User: The target is the melibiose operon regulatory protein of Terrisporobacter petrolearius, possibly just one domain of it, and the binder is a nanobody.

Target: MVEIFKDEYGVTLSEYVGNLRLEEAKRLLSDTNDEIIDIAYSIGFGGLSSFYRFFKNSTGLSPAAYRKEHRE

Starting nanobody: QVQLQESGGGLVQPGGSLRLSCAASGRTISRDNVSWFRQAPGKEREFVAVALGSSGAAFYADSVQGRFTVSRDDAKNTVYLQMNSLKPEDTAVYYCAIIGFGGSPGSRAYWGQGTQVTVSA

Here is the predicted structure of the unmutated complex.
């Protein structure tokens, strides 16, 4: 199943799922005024530290910086 | 008003399975991220799993990864948590929640009342 998914989409299942989490984070940051801690919880992080680390590693920006840049 | 009602908890042997339901009323939850949390006696409430509304993707705490599966049935306005290979450390009250609301003003959360899961030898 995992191998079939990789052949179909060119990424592992884990990579595909991680991209969906990131896209949801971006959507919530840009499209809503939700508190960043609530965004973190709503996509399965246990707190701000883990979410900030994830988001910065994935985008090069903190969640707060990403939101600020997308309001411009 | 929005209400979340958990069900399906109970007493089960180690290695057993349970399926929890989170039925919503007062809001269509098909686009909401619906989370499961649990709280064991004397511990803080901790994240268990989430079903994203936008993509159907799910994410899990490390302690339950590979044993628990979250799913949704939008026709019934319900989210499920399938819990397999249960361990005594899974004993807790399980809550479903909608946190943040995805576009509503301000931060808000709806929590269910919880359902007890007890795993005992």
């Amino acid at each position: 199943m995992v191998e079939i998914f990789k052949d179909e989409y060119g990424v592992t299942l884990s990579e595909y799922v991680g991209n969906l989490r990131l896209e949801e984070a971006k959507r919530l940051l840009s499209d809503t005024n939700d508190e960043i801690i609530d965004i973190a919880y709503s996509i399965g992080f246990g707190g701000l530290s883990s979410f900030y680390r994830f988001f910065k590693n994935s985008t090069g920006l903190s969640p707060a910086a990403y939101r600020k840049e997308h309001r411009e | 008003q929005v209400q979340l009602q958990e069900s399906g908890g109970g007493l089960v042997q180690p290695g057993g399975s349970l399926r929890l339901s989170c039925a919503a009323s007062g809001r269509t939850i098909s686009r909401d991220n619906v989370s499961w949390f649990r709280q064991a006696p004397g511990k803080e409430r901790e994240f268990v799993a989430v079903a994203l509304g936008s993509s159907g993707a799910a994410f899990y705490a490390d302690s339950v990864q590979g044993r628990f599966t979250v799913s949704r049935d939008d026709a019934k306005n319900t989210v499920y948590l399938q819990m397999n290979s249960l361990k005594p450390e899974d004993t807790a009250v399980y809550y479903c929640a909608i946190i943040g609301f995805g576009g509503s003003p301000g931060s808000r959360a709806y929590w269910g009342q919880g359902t007890q899961v007890t795993v005992s030898a």

Where is the site?

Reply: It spans the target's helical residues V17, L20, R21, E24, L28, I37, D38 and Y41 to I43, plus loop residues T32, D34, E35 and G44 to G46. Numbering is sequential along each chain, with no antibody scheme. All structures and binding effects here are computed, not measured.

User: The starting nanobody is our working design. What do the substitutions V50T, S54D and S107R do to it?

Reply: The predicted effect is negative. V50 packs on target I43, while S54 and S107 hydrogen-bond to target E24 and D38. The variant has no reliable placement, so its contacts are unknown, though D54 might repel the like-charged E24.

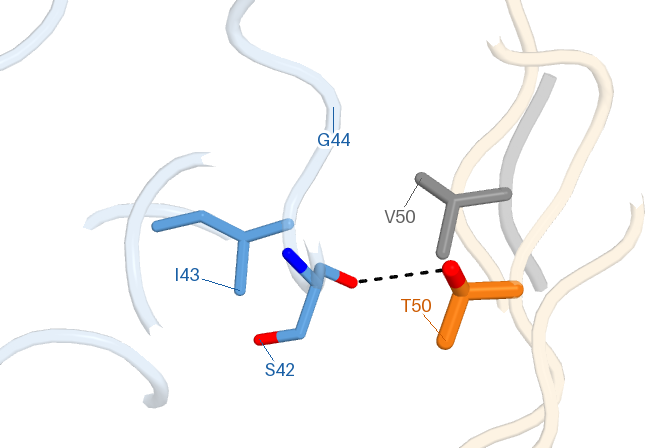
V50T near target S42, I43 and G44, with the old side chain gray, the new one orange and target residues blue. Here and below, any dashes link polar atoms that lie close in one sampled model; the text counts only contacts that most of the models share.

User: What about I99L and F101I in CDR3?

Reply: They give a predicted loss. I99 rests on target D38 and Y41, and F101 grazes target D34. Both positions stay hydrophobic, yet the binding mode becomes uncertain, for no evident reason.

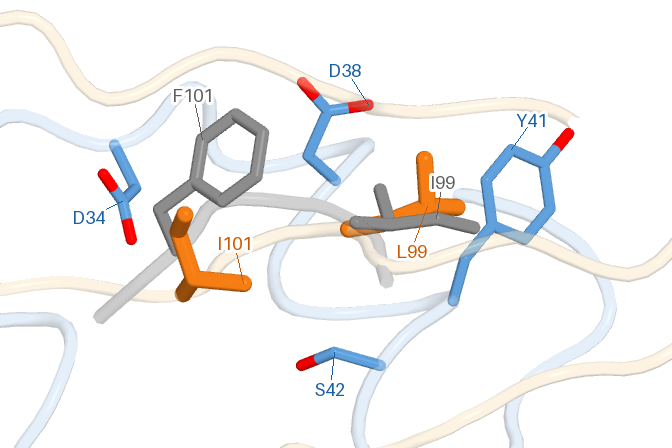
I99L and F101I near target D34, D38 and Y41.

User: And L52W, A57L and S104G?

Reply: The predicted effect is negative. L52 lies against target E24 and I43, A57 against target L20, and S104 brushes target D34. Without a dependable model of the variant, no single substitution can be blamed.

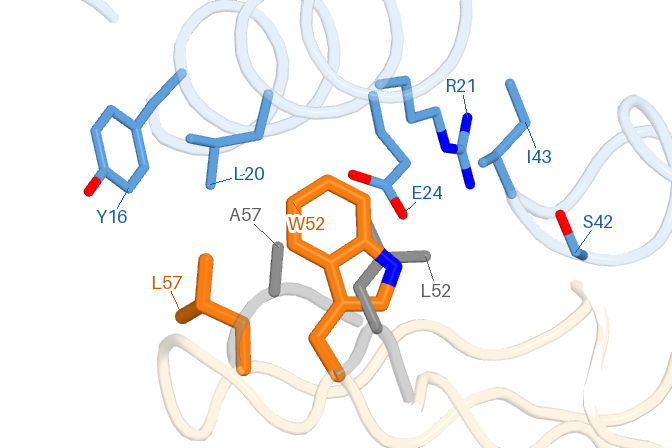
L52W and A57L near target L20, E24 and I43.

User: How do V50N, F59D and G103K fare?

Reply: This is a predicted loss, with no trustworthy structure. G103 only skims target T32 and D34, but V50 covers target I43 and F59 covers target V17 and R21. Polar replacements may suit those largely nonpolar contacts poorly.

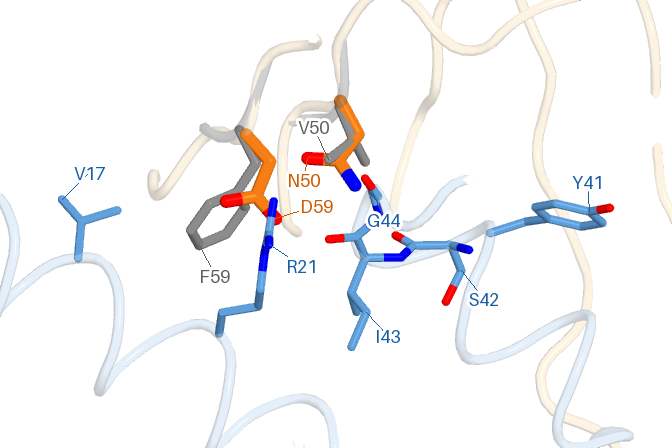
F59D and V50N, overlaid on the earlier pose, near target V17, R21 and I43.

User: What happens with S35D, L52F and R108Y?

Reply: A predicted loss, and the docking is unresolved. Besides altering L52's contact with target E24 and I43, the design changes two marginal contacts: S35 by target Y41 and S42, and R108 by target D38. The added negative charge may be unwelcome near this acidic surface.

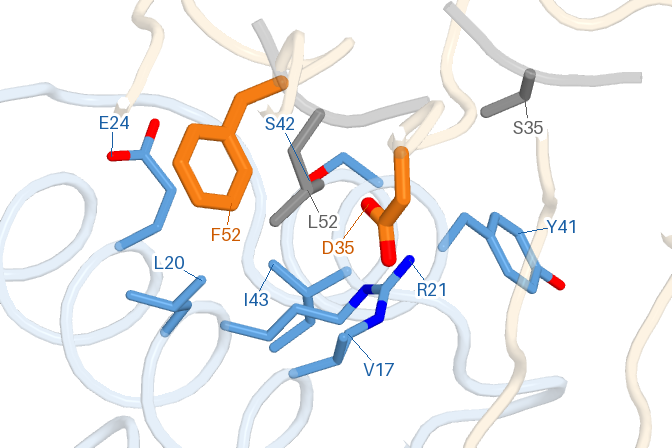
L52F and S35D near target E24, Y41, S42 and I43.

User: What do N33F and V50I do?

Reply: Their predicted effect is negative. Binder N33, in CDR1, hydrogen-bonds to target E24 and the backbone of target S42, which a phenylalanine side chain cannot do. That may matter, but I50 also adds bulk by target I43, and no clear pose emerges.

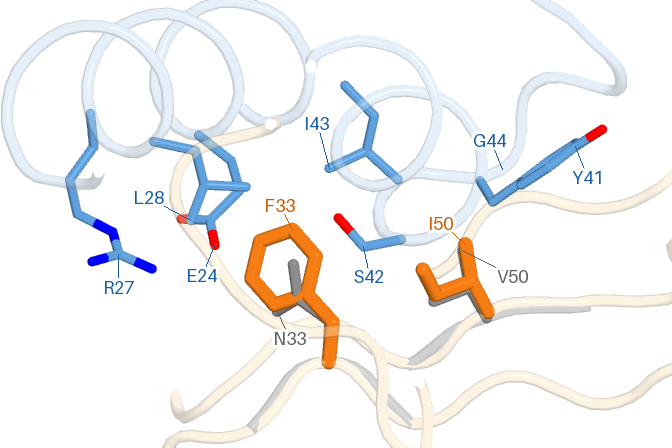
N33F and V50I, overlaid on the earlier pose, near target E24, S42 and I43.

User: How about S54R with G100L?

Reply: The pair brings a predicted loss. Arginine could in principle replace S54's hydrogen bond to target E24 with a salt bridge, but no credible complex shows one. Leucine might also crowd the spot where G100 skirts target D34 and D38.

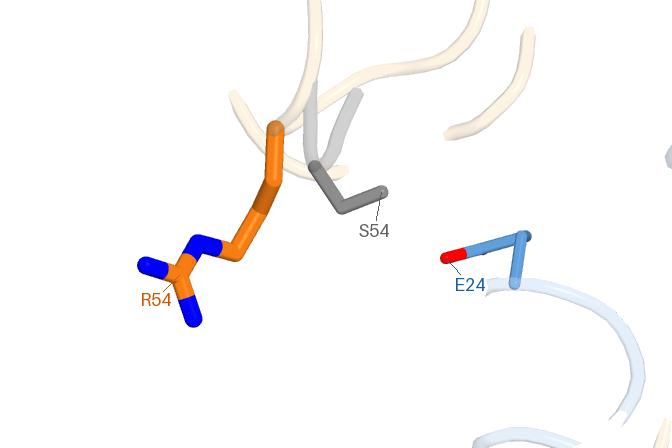
S54R, overlaid on the earlier pose, near target E24.

User: And L52Y, S54V and A57R, all in CDR2?

Reply: The predicted effect is negative, and the new contacts are uncertain. Valine lacks the hydroxyl S54 offers target E24, arginine puts charge where A57 meets target L20, and tyrosine enlarges the residue over target I43. Any could contribute.

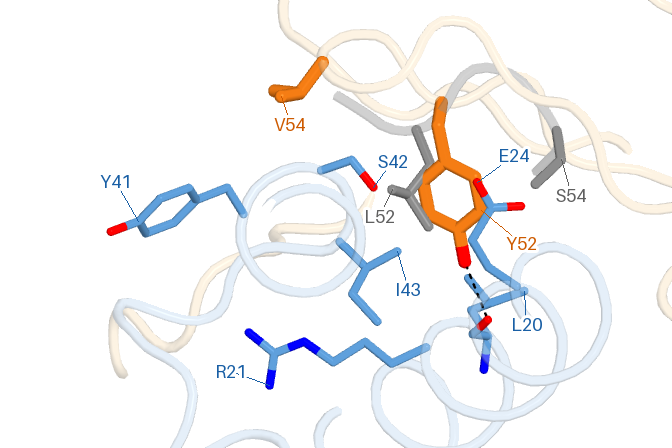
L52Y and S54V near target L20, E24 and I43.

User: What comes of F59Y and S107I?

Reply: A predicted loss, without a settled orientation. Tyrosine retains the ring that F59 lays on target V17 and R21, whereas isoleucine cannot reproduce S107's hydrogen bond to target D38. Their effects can't be separated.

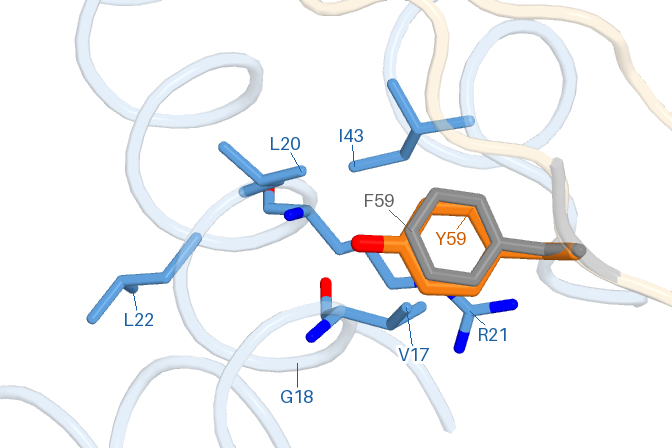
F59Y, overlaid on the earlier pose, near target V17, L20 and R21.

User: What about N33H, F59T and G100H?

Reply: The predicted effect is negative. The design replaces the amide bonding to target E24 and S42, removes the ring on target V17 and R21, and adds bulk near target D34 and D38. Its model is too uncertain to show which matters.

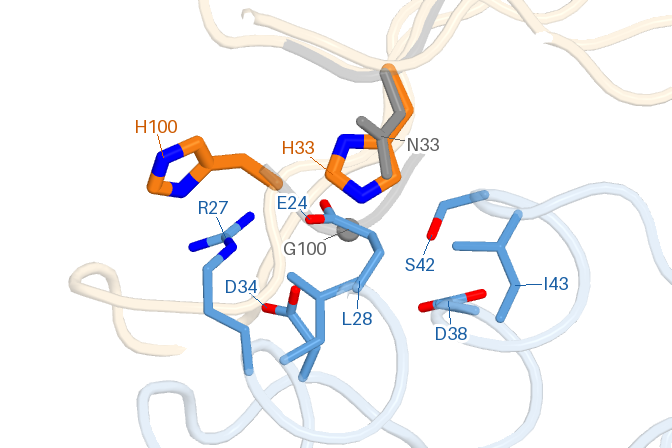
N33H and G100H, overlaid on the earlier pose, near target E24, D34, D38 and S42.

User: And S35Y, S55K and G106A?

Reply: They produce a predicted loss and no firm placement. S35 lightly touches target Y41 and S42, S55 sits against target L20, and G106 has no stable contact. Tyrosine or lysine may be too large there. The working design remains the starting nanobody.

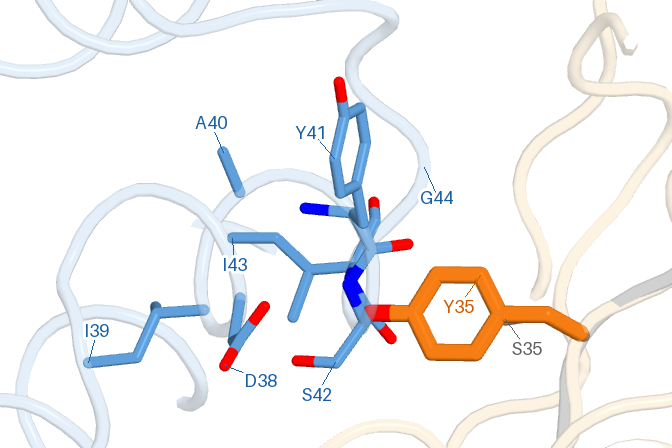
S35Y, overlaid on the earlier pose, near target Y41 and S42.

User: What do P105N and A109R do?

Reply: They bring a predicted gain and enter the working design. Neither original residue holds a steady contact, nor does N105. R109, however, packs against target D38 and Y41 and forms a salt bridge with D38, while binder S107 gains packing on target D34 and D38. Charge pairing is the likeliest explanation, though removing proline could also reshape the loop.

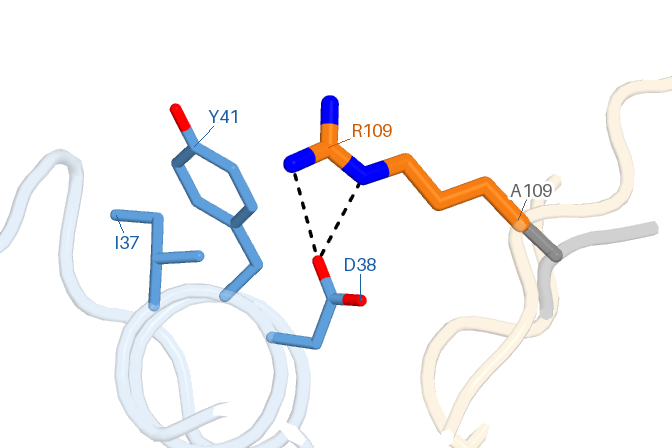
A109R near target I37, D38 and Y41.

User: On that background, what about A57L, I99L and F101I?

Reply: The predicted effect is positive, and all three are kept. L57 reaches target V17 as well as L20, plausibly filling a hydrophobic patch better than alanine. L99 and I101 make the same contacts as their predecessors. Binder F47 gains target Y41 and G46, and V50 gains target S42, while L52 loses its packing on target E24 and I43, and S107 its packing on target D34. All three substitutions appear in earlier predicted losses, so context seems to matter.

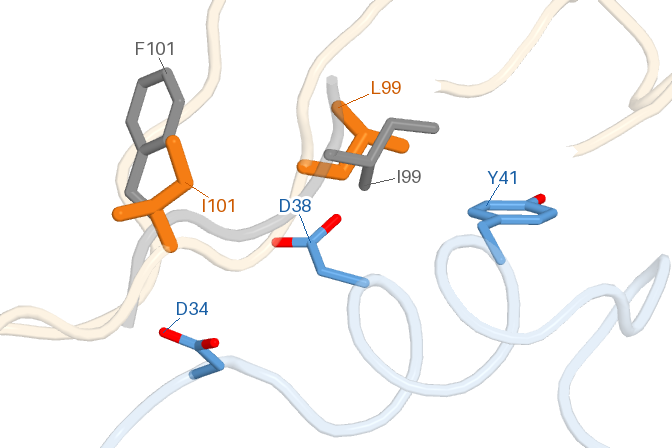
I99L and F101I near target D34, D38 and Y41.

User: How do S54G and G106M fare?

Reply: They give a predicted loss. By now S54 only grazes target E24, and G106 target N33 and D34; neither replacement makes a lasting contact. Binder I101 gains a backbone hydrogen bond to target D34, but L57 leaves target V17, and S107 loses hydrogen bonds to target D38 and the E35 backbone. Replacing the flexible glycine beside S107 may disturb it.

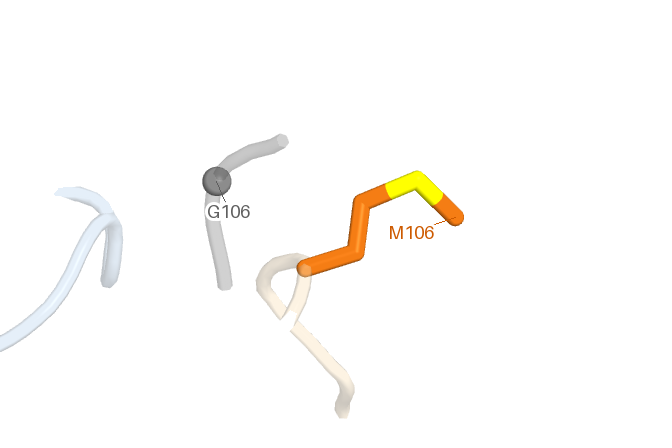
G106M, with the old binder overlaid on the new pose and no target residue close enough to draw.

User: And G102I with N105D?

Reply: The predicted effect is negative. G102's backbone hydrogen bond to target D34 gives way to I102 packing on target L28, apparently a poor trade. D105, like N105, just brushes target N33, but brings negative charge toward an acidic loop. Binder S107 also loses its bond to the target's E35 backbone and its packing on D38.

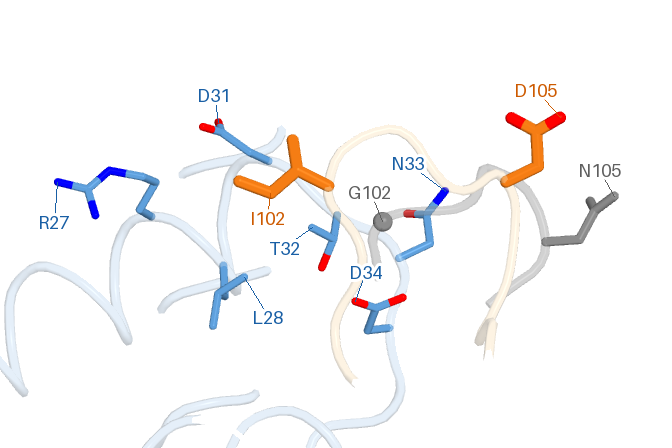
G102I and N105D near target L28, N33 and D34.

User: What about N33S, S35D and L52P?

Reply: The result is a large predicted loss, with no believable complex. Serine may be too short for binder N33's hydrogen bonds to target E24 and S42. S35 and L52 make only glancing contacts around target S42, but aspartate adds charge there and proline could distort CDR2.

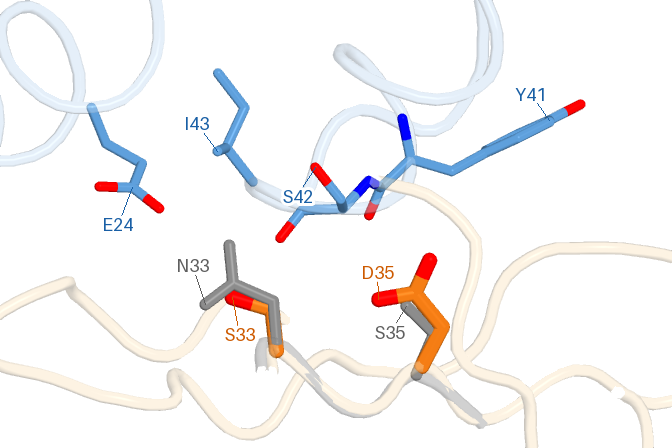
N33S and S35D, overlaid on the earlier pose, near target E24, Y41 and S42.

User: What do L52W and A58T do?

Reply: They yield a predicted gain and join the working design. Where L52 skims target S42 and I43, W52 packs on target R21, E24 and I43. Its broad ring probably covers both the isoleucine and the nonpolar stems of the charged residues. Position 58 has no steady contact either way, though an indirect effect is possible. Binder N33 loses its bond to target E24, V50 its packing on target S42, and S107 its packing on target D38. L52W belongs to an earlier predicted loss too, so its value may depend on its surroundings.

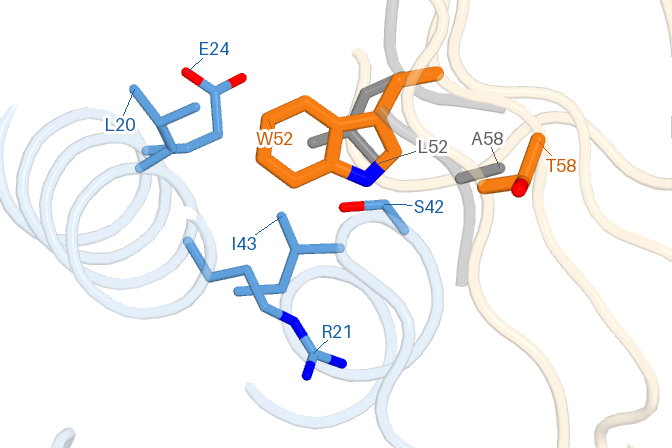
L52W and A58T near target R21, E24 and I43.

User: Which design is best overall?

Reply: This one, carrying L52W, A57L, A58T, I99L, F101I, P105N and A109R. It shows a large predicted gain over the start and a confidently modelled interface.

Final nanobody: QVQLQESGGGLVQPGGSLRLSCAASGRTISRDNVSWFRQAPGKEREFVAVAWGSSGLTFYADSVQGRFTVSRDDAKNTVYLQMNSLKPEDTAVYYCAILGIGGSNGSRRYWGQGTQVTVSA

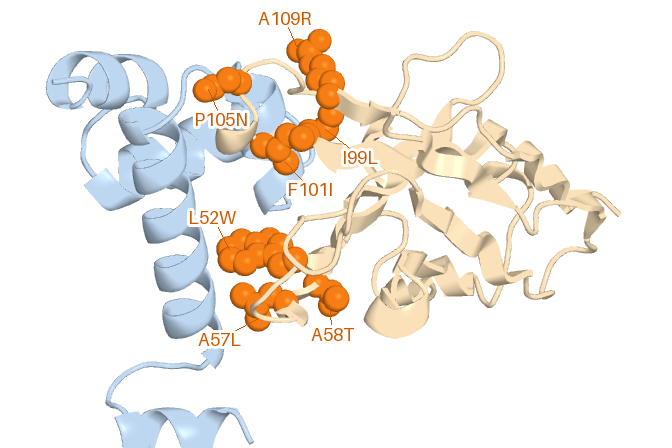
The final complex, with the target pale blue, the binder pale orange and side chains that differ from the start as orange spheres.

User: What does this target want from a binder?

Reply: The predictions favor hydrophobic cover from CDR2: tryptophan at 52 over target R21, E24 and I43, leucine at 57 on target L20, and phenylalanine at 59 on target V17, R21 and G44. Framework F37 and F47 and CDR3's L99 gather around target Y41.

For polar contacts, they favor arginine at 109 paired with target D38, backbone hydrogen bonds from binder I101 and G102 to target D34, and asparagine at 33 bonded to the target's S42 backbone.

They lean against adding aspartate near this acidic site, putting small polar residues at 50 or 59, enlarging CDR3 glycines, and replacing binder N33. Because every design combines substitutions, these preferences are inferences, and the same side chain can fare differently on another background.